Interviewer: A tyrosine on one of the target's helices sits where the binder's first and fourth helices both reach it. The target is the glycine--tRNA ligase alpha subunit from Enterobacterales, possibly just one domain.

Target sequence: MDFLFTCFEQYEKEAQQLLALENPLPLPAYERILKAAHSFNLLDARKAISVTERQRYILRIRTLTKAVAEAYYASREALGFPMCNKDK

Starting minibinder, 90 residues: DEEEEEELEKEEKRFIRLLYSLLMDSPEDFIGDDEEEEDEEELFERLFNEAFNEFVSESGVKNKKLLEYFKSMFKFIFSMFFQVAILLKQ

Here is the predicted structure of the unmutated complex.
Amino acid sequence: MDFLFTCFEQYEKEAQQLLALENPLPLPAYERILKAAHSFNLLDARKAISVTERQRYILRIRTLTKAVAEAYYASREALGFPMCNKDK
Amino acid sequence: DEEEEEELEKEEKRFIRLLYSLLMDSPEDFIGDDEEEEDEEELFERLFNEAFNEFVSESGVKNKKLLEYFKSMFKFIFSMFFQVAILLKQ
């Protein structure tokens, strides 16, 4: 039990750190969010968290996901618009 | 010219909020349930294309290269929201 809670908190923290960089890294942060969501699902399946705490975890994951999308949008805007020929 | 870019930026940000709301606030209205036998790829494409058509109509963008850019970027953002929404539903 403590392992999965620690995993979630570490993935959340890493996602936050990656988004807080001077040049944010939204895709690595997104990968961390997916791992946090998986850790949450394992905790939820084992009944390790209450109904009230379940909603709080979901909100934390959603908040991070929104932040990643905004960082990704900003990174695409900073690269310029359709007249740029560079692909990823 | 610059006012058009500012208005377009507002539409882009509004669309991102719409995509988030569609999947995170009321997923049942658009994702449907798994019993409809539509696989995840078909559901994703249908939901995204319906939403993106609305963006095209409301933004007034007609440049094909610009539309392809927006479609690619928003589709990727939508895919991120879609994956998380599926994980959180079970």

What evidence do we have about binding?

Designer: Every statement about binding comes from a prediction of the interface, so structures and outcomes alike are computed, not measured. Each candidate is built on the best design so far, the reference, and compared with it.

Interviewer: Take E9D+Y20A+L88I. Binder E9 lies near the like-charged target E77, Y20 rests against target R62 and K66, and L88 nestles among target F40, I58 and I61. What happens?

Designer: Predicted affinity decreases sharply. D9 keeps the repulsion, A20 only grazes target K66, and I88 loses target I61. Thinner packing probably outweighs a new salt bridge from binder R17 to target E70, though no single replacement can be blamed.

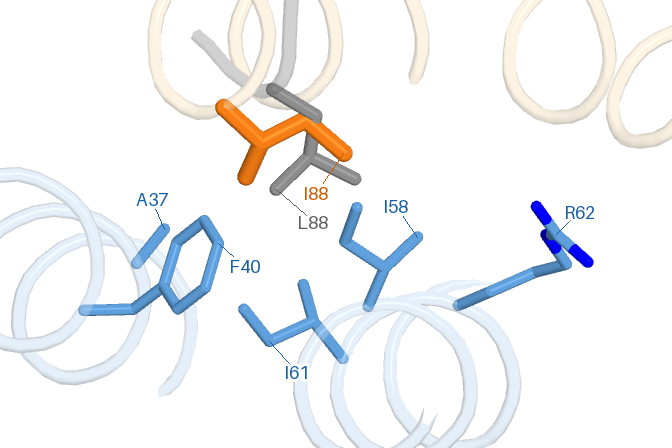
L88I beside target F40, I58 and I61, with the old side chain gray, the new one orange and target residues blue. In every panel, a dashed line is a polar contact in that particular model; the text follows the consensus of the predictions, so the two can differ.

Interviewer: What about E9D+M24F+Q83R? Binder E9 neighbours target E77, M24 touches target R62 and T65, and Q83 skims target Y30 and L34.

Designer: Predicted affinity is about unchanged, so the reference stays. F24 keeps the backbone hydrogen bond to target R62 but loses T65, D9 hydrogen-bonds to target Y73, and R83 leans on target L34. Gains and losses may cancel.

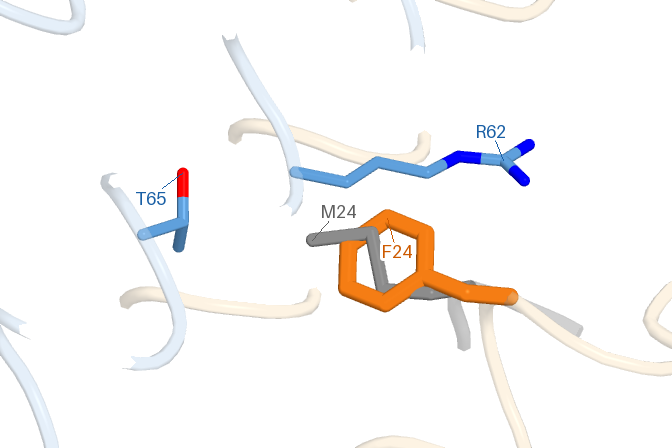
M24F beside target R62 and T65.

Interviewer: And D1S? The binder's first residue lies in a loop and has no lasting contact with the target.

Designer: It is expected to enhance affinity, and this candidate becomes the reference. S1 has no steady partner on the target either, so the contacts don't explain the gain.

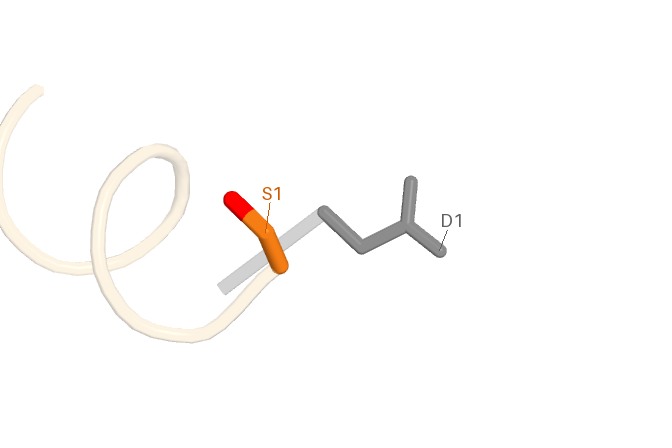
D1S, with no target residue near enough to draw.

Interviewer: Binder Y69, on helix 4, lies against target R76, F81 and P82 and hydrogen-bonds to the R76 backbone. How does Y69F fare?

Designer: Predicted affinity decreases. F69 touches target R76 and G80, but without a hydroxyl it cannot make that bond. The hydroxyl may help seat the ring where the target's helix gives way to a loop.

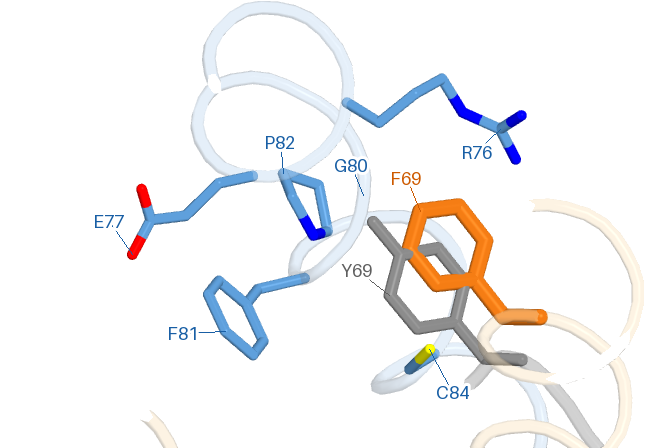
Y69F near target R76, G80, F81 and P82.

Interviewer: Consider M24L+E35D+Y69F. Here binder M24 touches target R62, E35 is in a loop without steady target contact, and Y69 sits as before.

Designer: There is a large decrease in predicted affinity. L24 adds target T65, and F69 keeps the tyrosine's packing partners without its hydrogen bond. That loss may contribute, but the contacts don't account for the size of the drop.

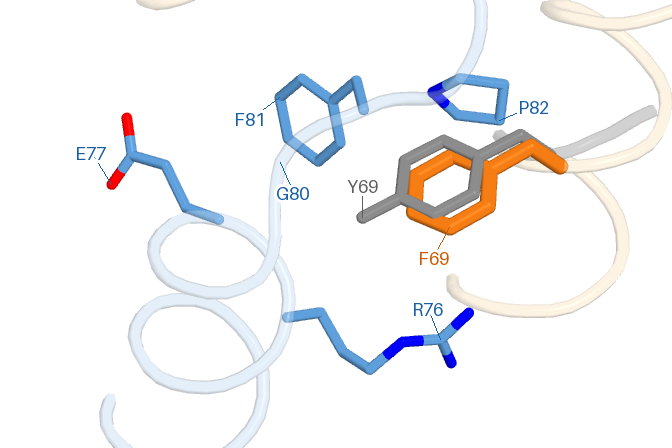
Y69F with target R76, E77, F81 and P82.

Interviewer: What does L88A do, at the binder leucine that meets target F40, I58 and I61?

Designer: It is expected to reduce affinity greatly. A88 reaches only target I58, and neighbouring binder L87 loses both its contact with target A37 and its backbone hydrogen bond to N41. Leucine's bulk seems to anchor this end of helix 4 in a hydrophobic patch.

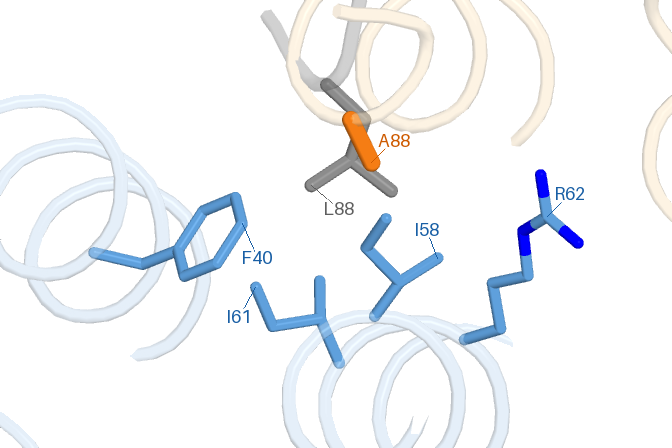
L88A facing target F40, I58 and I61.

Interviewer: Binder M73 lies against target R76 and Y73, the tyrosine I began with. What comes of M73Q?

Designer: Predicted affinity decreases steeply. Q73 hydrogen-bonds to target R76 but gives up the packing, binder K13 and I16 lose target Y73, and binder Y69 loses its hydrogen bond. A polar amide probably suits this cluster poorly, despite being similar in length to methionine.

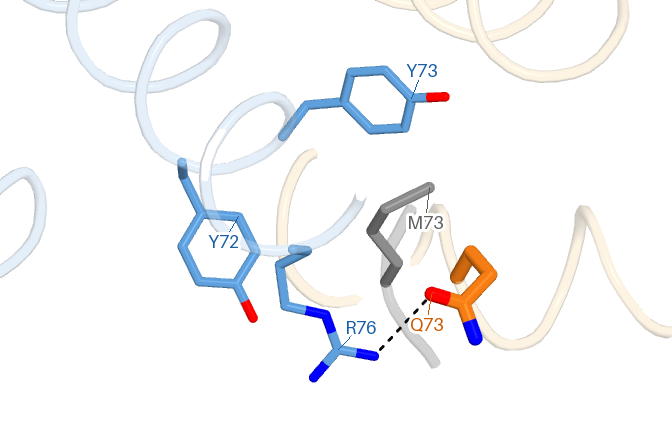
M73Q beside target Y72, Y73 and R76.

Interviewer: And E4Y+Y69H+L88I? Binder E4 has no steady target partner, Y69 meets target R76, F81 and P82, and L88 occupies the patch at target F40.

Designer: This candidate is expected to reduce affinity greatly. The prediction cannot place the binder reliably, so there are no new contacts to interpret. Disturbing both ends of helix 4's binding face is one possible cause.

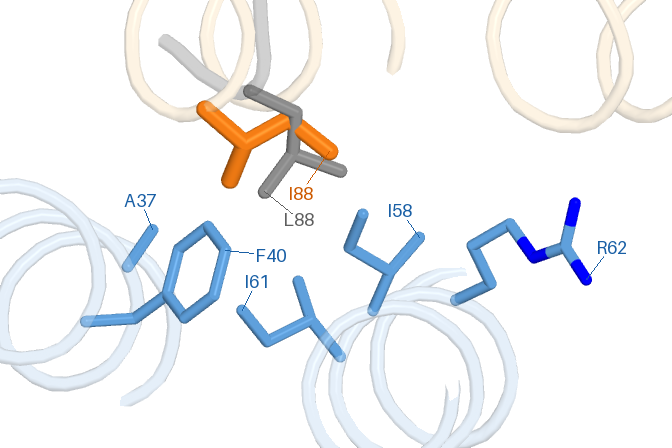
L88I with target A37, F40, I58 and I61.

Interviewer: Now Y20I+E68K+F81M. Binder Y20 touches target K66, E68 makes no regular target contact, and binder F81 covers target T65 and A69.

Designer: Predicted affinity increases, and all three replacements enter the reference. I20 spans target K66, A69 and E70, M81 keeps target T65 and A69, and K68 stays unengaged. Binder D25 gains a salt bridge to target K66, and binder P27 meets target R62. Slimmer hydrophobic side chains may let the helices settle together, though the credit can't be divided. The gain comes despite losing the backbone hydrogen bonds involving binder M24 and Y69, so neither looks indispensable.

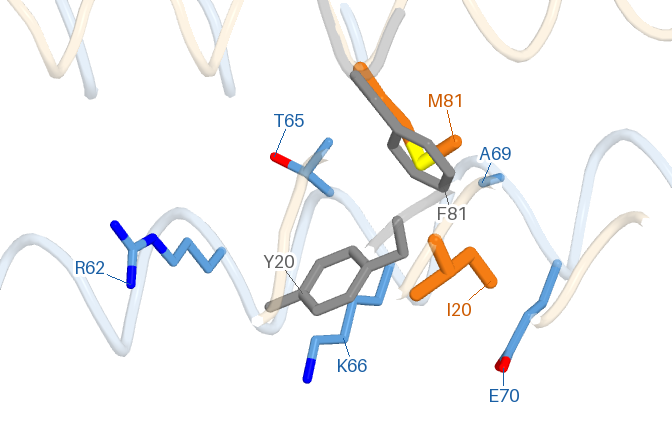
F81M and Y20I along target T65, K66, A69 and E70.

Interviewer: Binder V84 rests on target T65. What follows from V84I?

Designer: Predicted affinity holds about level, and valine stays. I84 also reaches target Y30, I33 and L34, while binder E28 loses a salt bridge to target R62, which may offset the added packing.

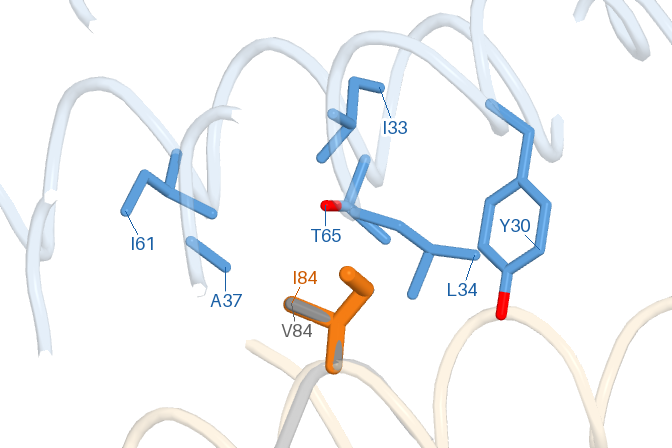
V84I among target Y30, I33, L34 and T65.

Interviewer: What about Q83R alone, where the binder's glutamine brushes target Y30 and L34?

Designer: No clear change in affinity is expected, and the reference stands. R83 makes the same glancing contacts, which suggests a tolerant position at the rim.

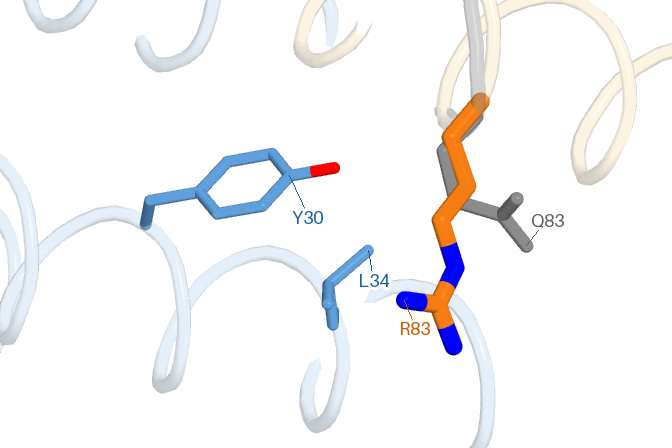
Q83R near target Y30 and L34.

Interviewer: How about E9R+Y69R+L87S? Binder E9 is near target E77, Y69 touches target F81 and hydrogen-bonds to R76, and L87 has a backbone hydrogen bond to target N41.

Designer: Predicted affinity decreases substantially. R9 removes the like-charge pairing but hardly reaches target E77, and S87 keeps the backbone bond. R69 retains target F81 and loses R76. Placing one arginine near another may be unfavourable, although this candidate doesn't isolate that effect.

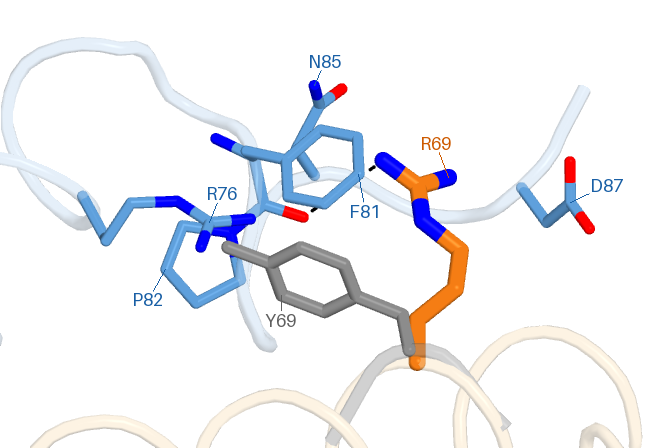
Y69R near target R76, F81 and P82.

Interviewer: Consider L22R+E28D+Q83R. Binder L22 has no steady target contact, E28 forms a salt bridge with target R62, and Q83 skims target Y30 and L34.

Designer: Together they are expected to enhance affinity, giving a new reference. R83 settles against target L34 and binder I16 regains target Y73, while neither R22 nor D28 holds on to the target. Since Q83R alone is neutral, the gain probably involves the other replacements, in a way the contacts leave unclear.

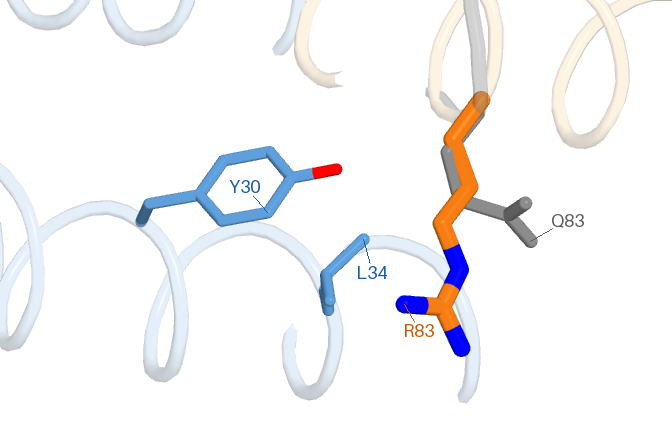
Q83R alongside target Y30 and L34.

Interviewer: What happens with E12L+Y69D+L88D? Binder E12 hydrogen-bonds to target Y73, Y69 lies against target R76 and F81, and L88 meets target F40, I58 and I61.

Designer: A steep decrease in predicted affinity follows. L12 only grazes target Y73, and D69 scarcely reaches target P82. D88 finds a salt bridge with target R54 and a hydrogen bond to Q55, but leaves F40 and I61. The new polar bonds apparently cannot repay the packing lost across these sites.

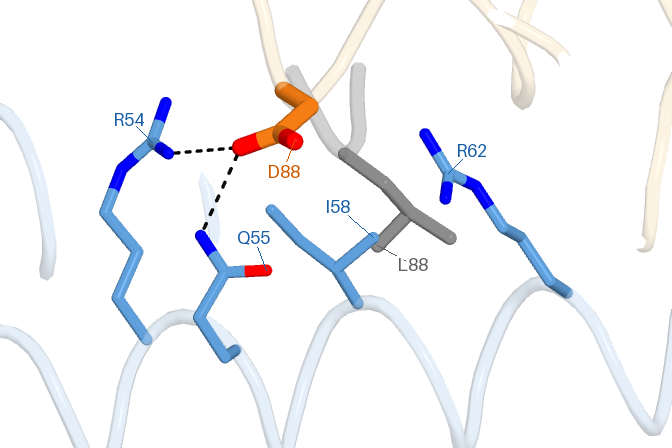
L88D near target R54, Q55 and I58, with the old binder laid onto the new pose.

Interviewer: And M73L, at the binder methionine touching target Y73 and R76?

Designer: It is expected to reduce affinity strongly. L73 keeps both partners and adds target Y72, yet binder K13 loses target Y73 and its salt bridge to E77, and binder Y69 loses target R76. With glutamine also faring poorly, I infer that this spot favors a side chain that is both nonpolar and unbranched.

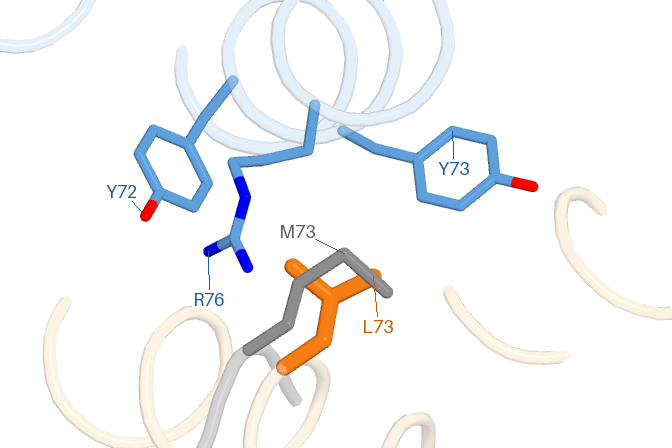
M73L beside target Y72, Y73 and R76.

Interviewer: Take I16V+M24L+Y69D. Binder I16 touches target Y73, M24 spans target R62, T65 and K66, and Y69 meets target R76 and F81.

Designer: Predicted affinity decreases greatly, and the binder shifts position. V16 keeps target Y73, L24 moves to target K66 and E70, and D69 touches target F81 while hydrogen-bonding to the backbone of target M83 and C84. Binder E12 loses target Y73. The replacements together may pull the helices out of register.

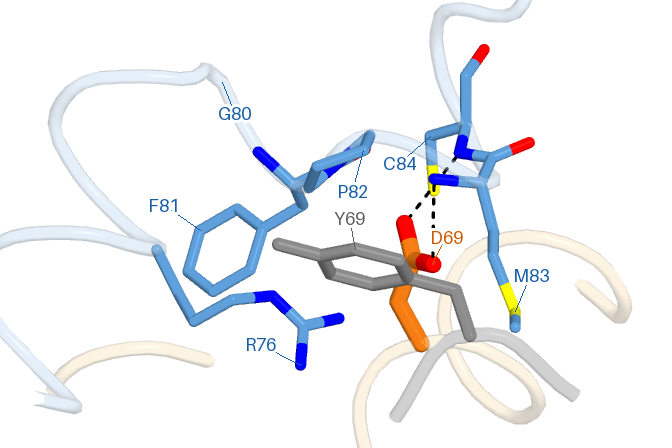
Y69D near target R76, F81, M83 and C84.

Interviewer: Which design comes out best overall?

Designer: The one carrying D1S+Y20I+L22R+E28D+E68K+F81M+Q83R. Its predicted affinity is far above that of the starting design, and its interface is modelled with confidence.

Final sequence: SEEEEEELEKEEKRFIRLLISRLMDSPDDFIGDDEEEEDEEELFERLFNEAFNEFVSESGVKNKKLLKYFKSMFKFIFSMMFRVAILLKQ

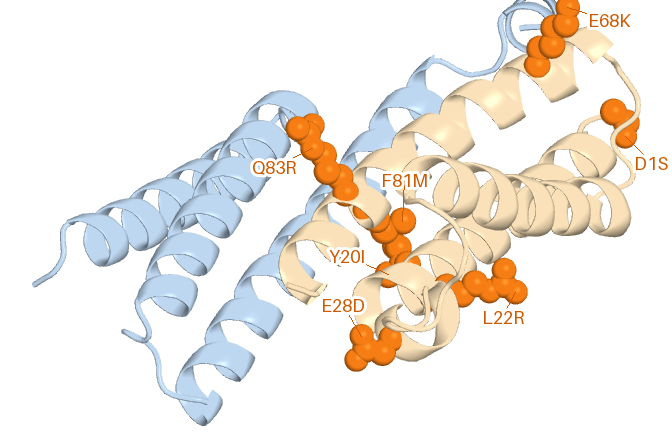
The whole final complex, with the target pale blue, the binder pale orange and side chains that differ from the start as orange spheres.

Interviewer: So what does this target want from a binder?

Designer: The predictions favor a largely hydrophobic face on binder helix 4, with closely matched shapes. Single replacements give the clearest evidence: leucine at binder position 88 for target F40, I58 and I61, methionine at 73 for target Y73 and R76, and tyrosine at 69 for target R76 and F81. Between them, binder F76, I77, M80, M81 and V84 cover the surface around target Y30, T65, A69 and Y72, though the first three are never varied.

On helix 1, the favored design surrounds target Y73 with binder E12, K13 and I16. It also sets the nonpolar I20 and M24 against target K66, whose charge pairs with binder D25. Support for these choices is less direct, since none is changed alone. Back on helix 4, position 83 accepts glutamine or arginine, and 84 valine or isoleucine.

The predictions argue against shrinking binder L88, making M73 polar or branched, or removing the hydroxyl of Y69. Every candidate with a charge at 69 or 88, or isoleucine at 88, also has much lower predicted affinity, though always alongside other replacements. Overall, they favor preserving the fit at these anchors over adding a contact that unsettles its neighbours.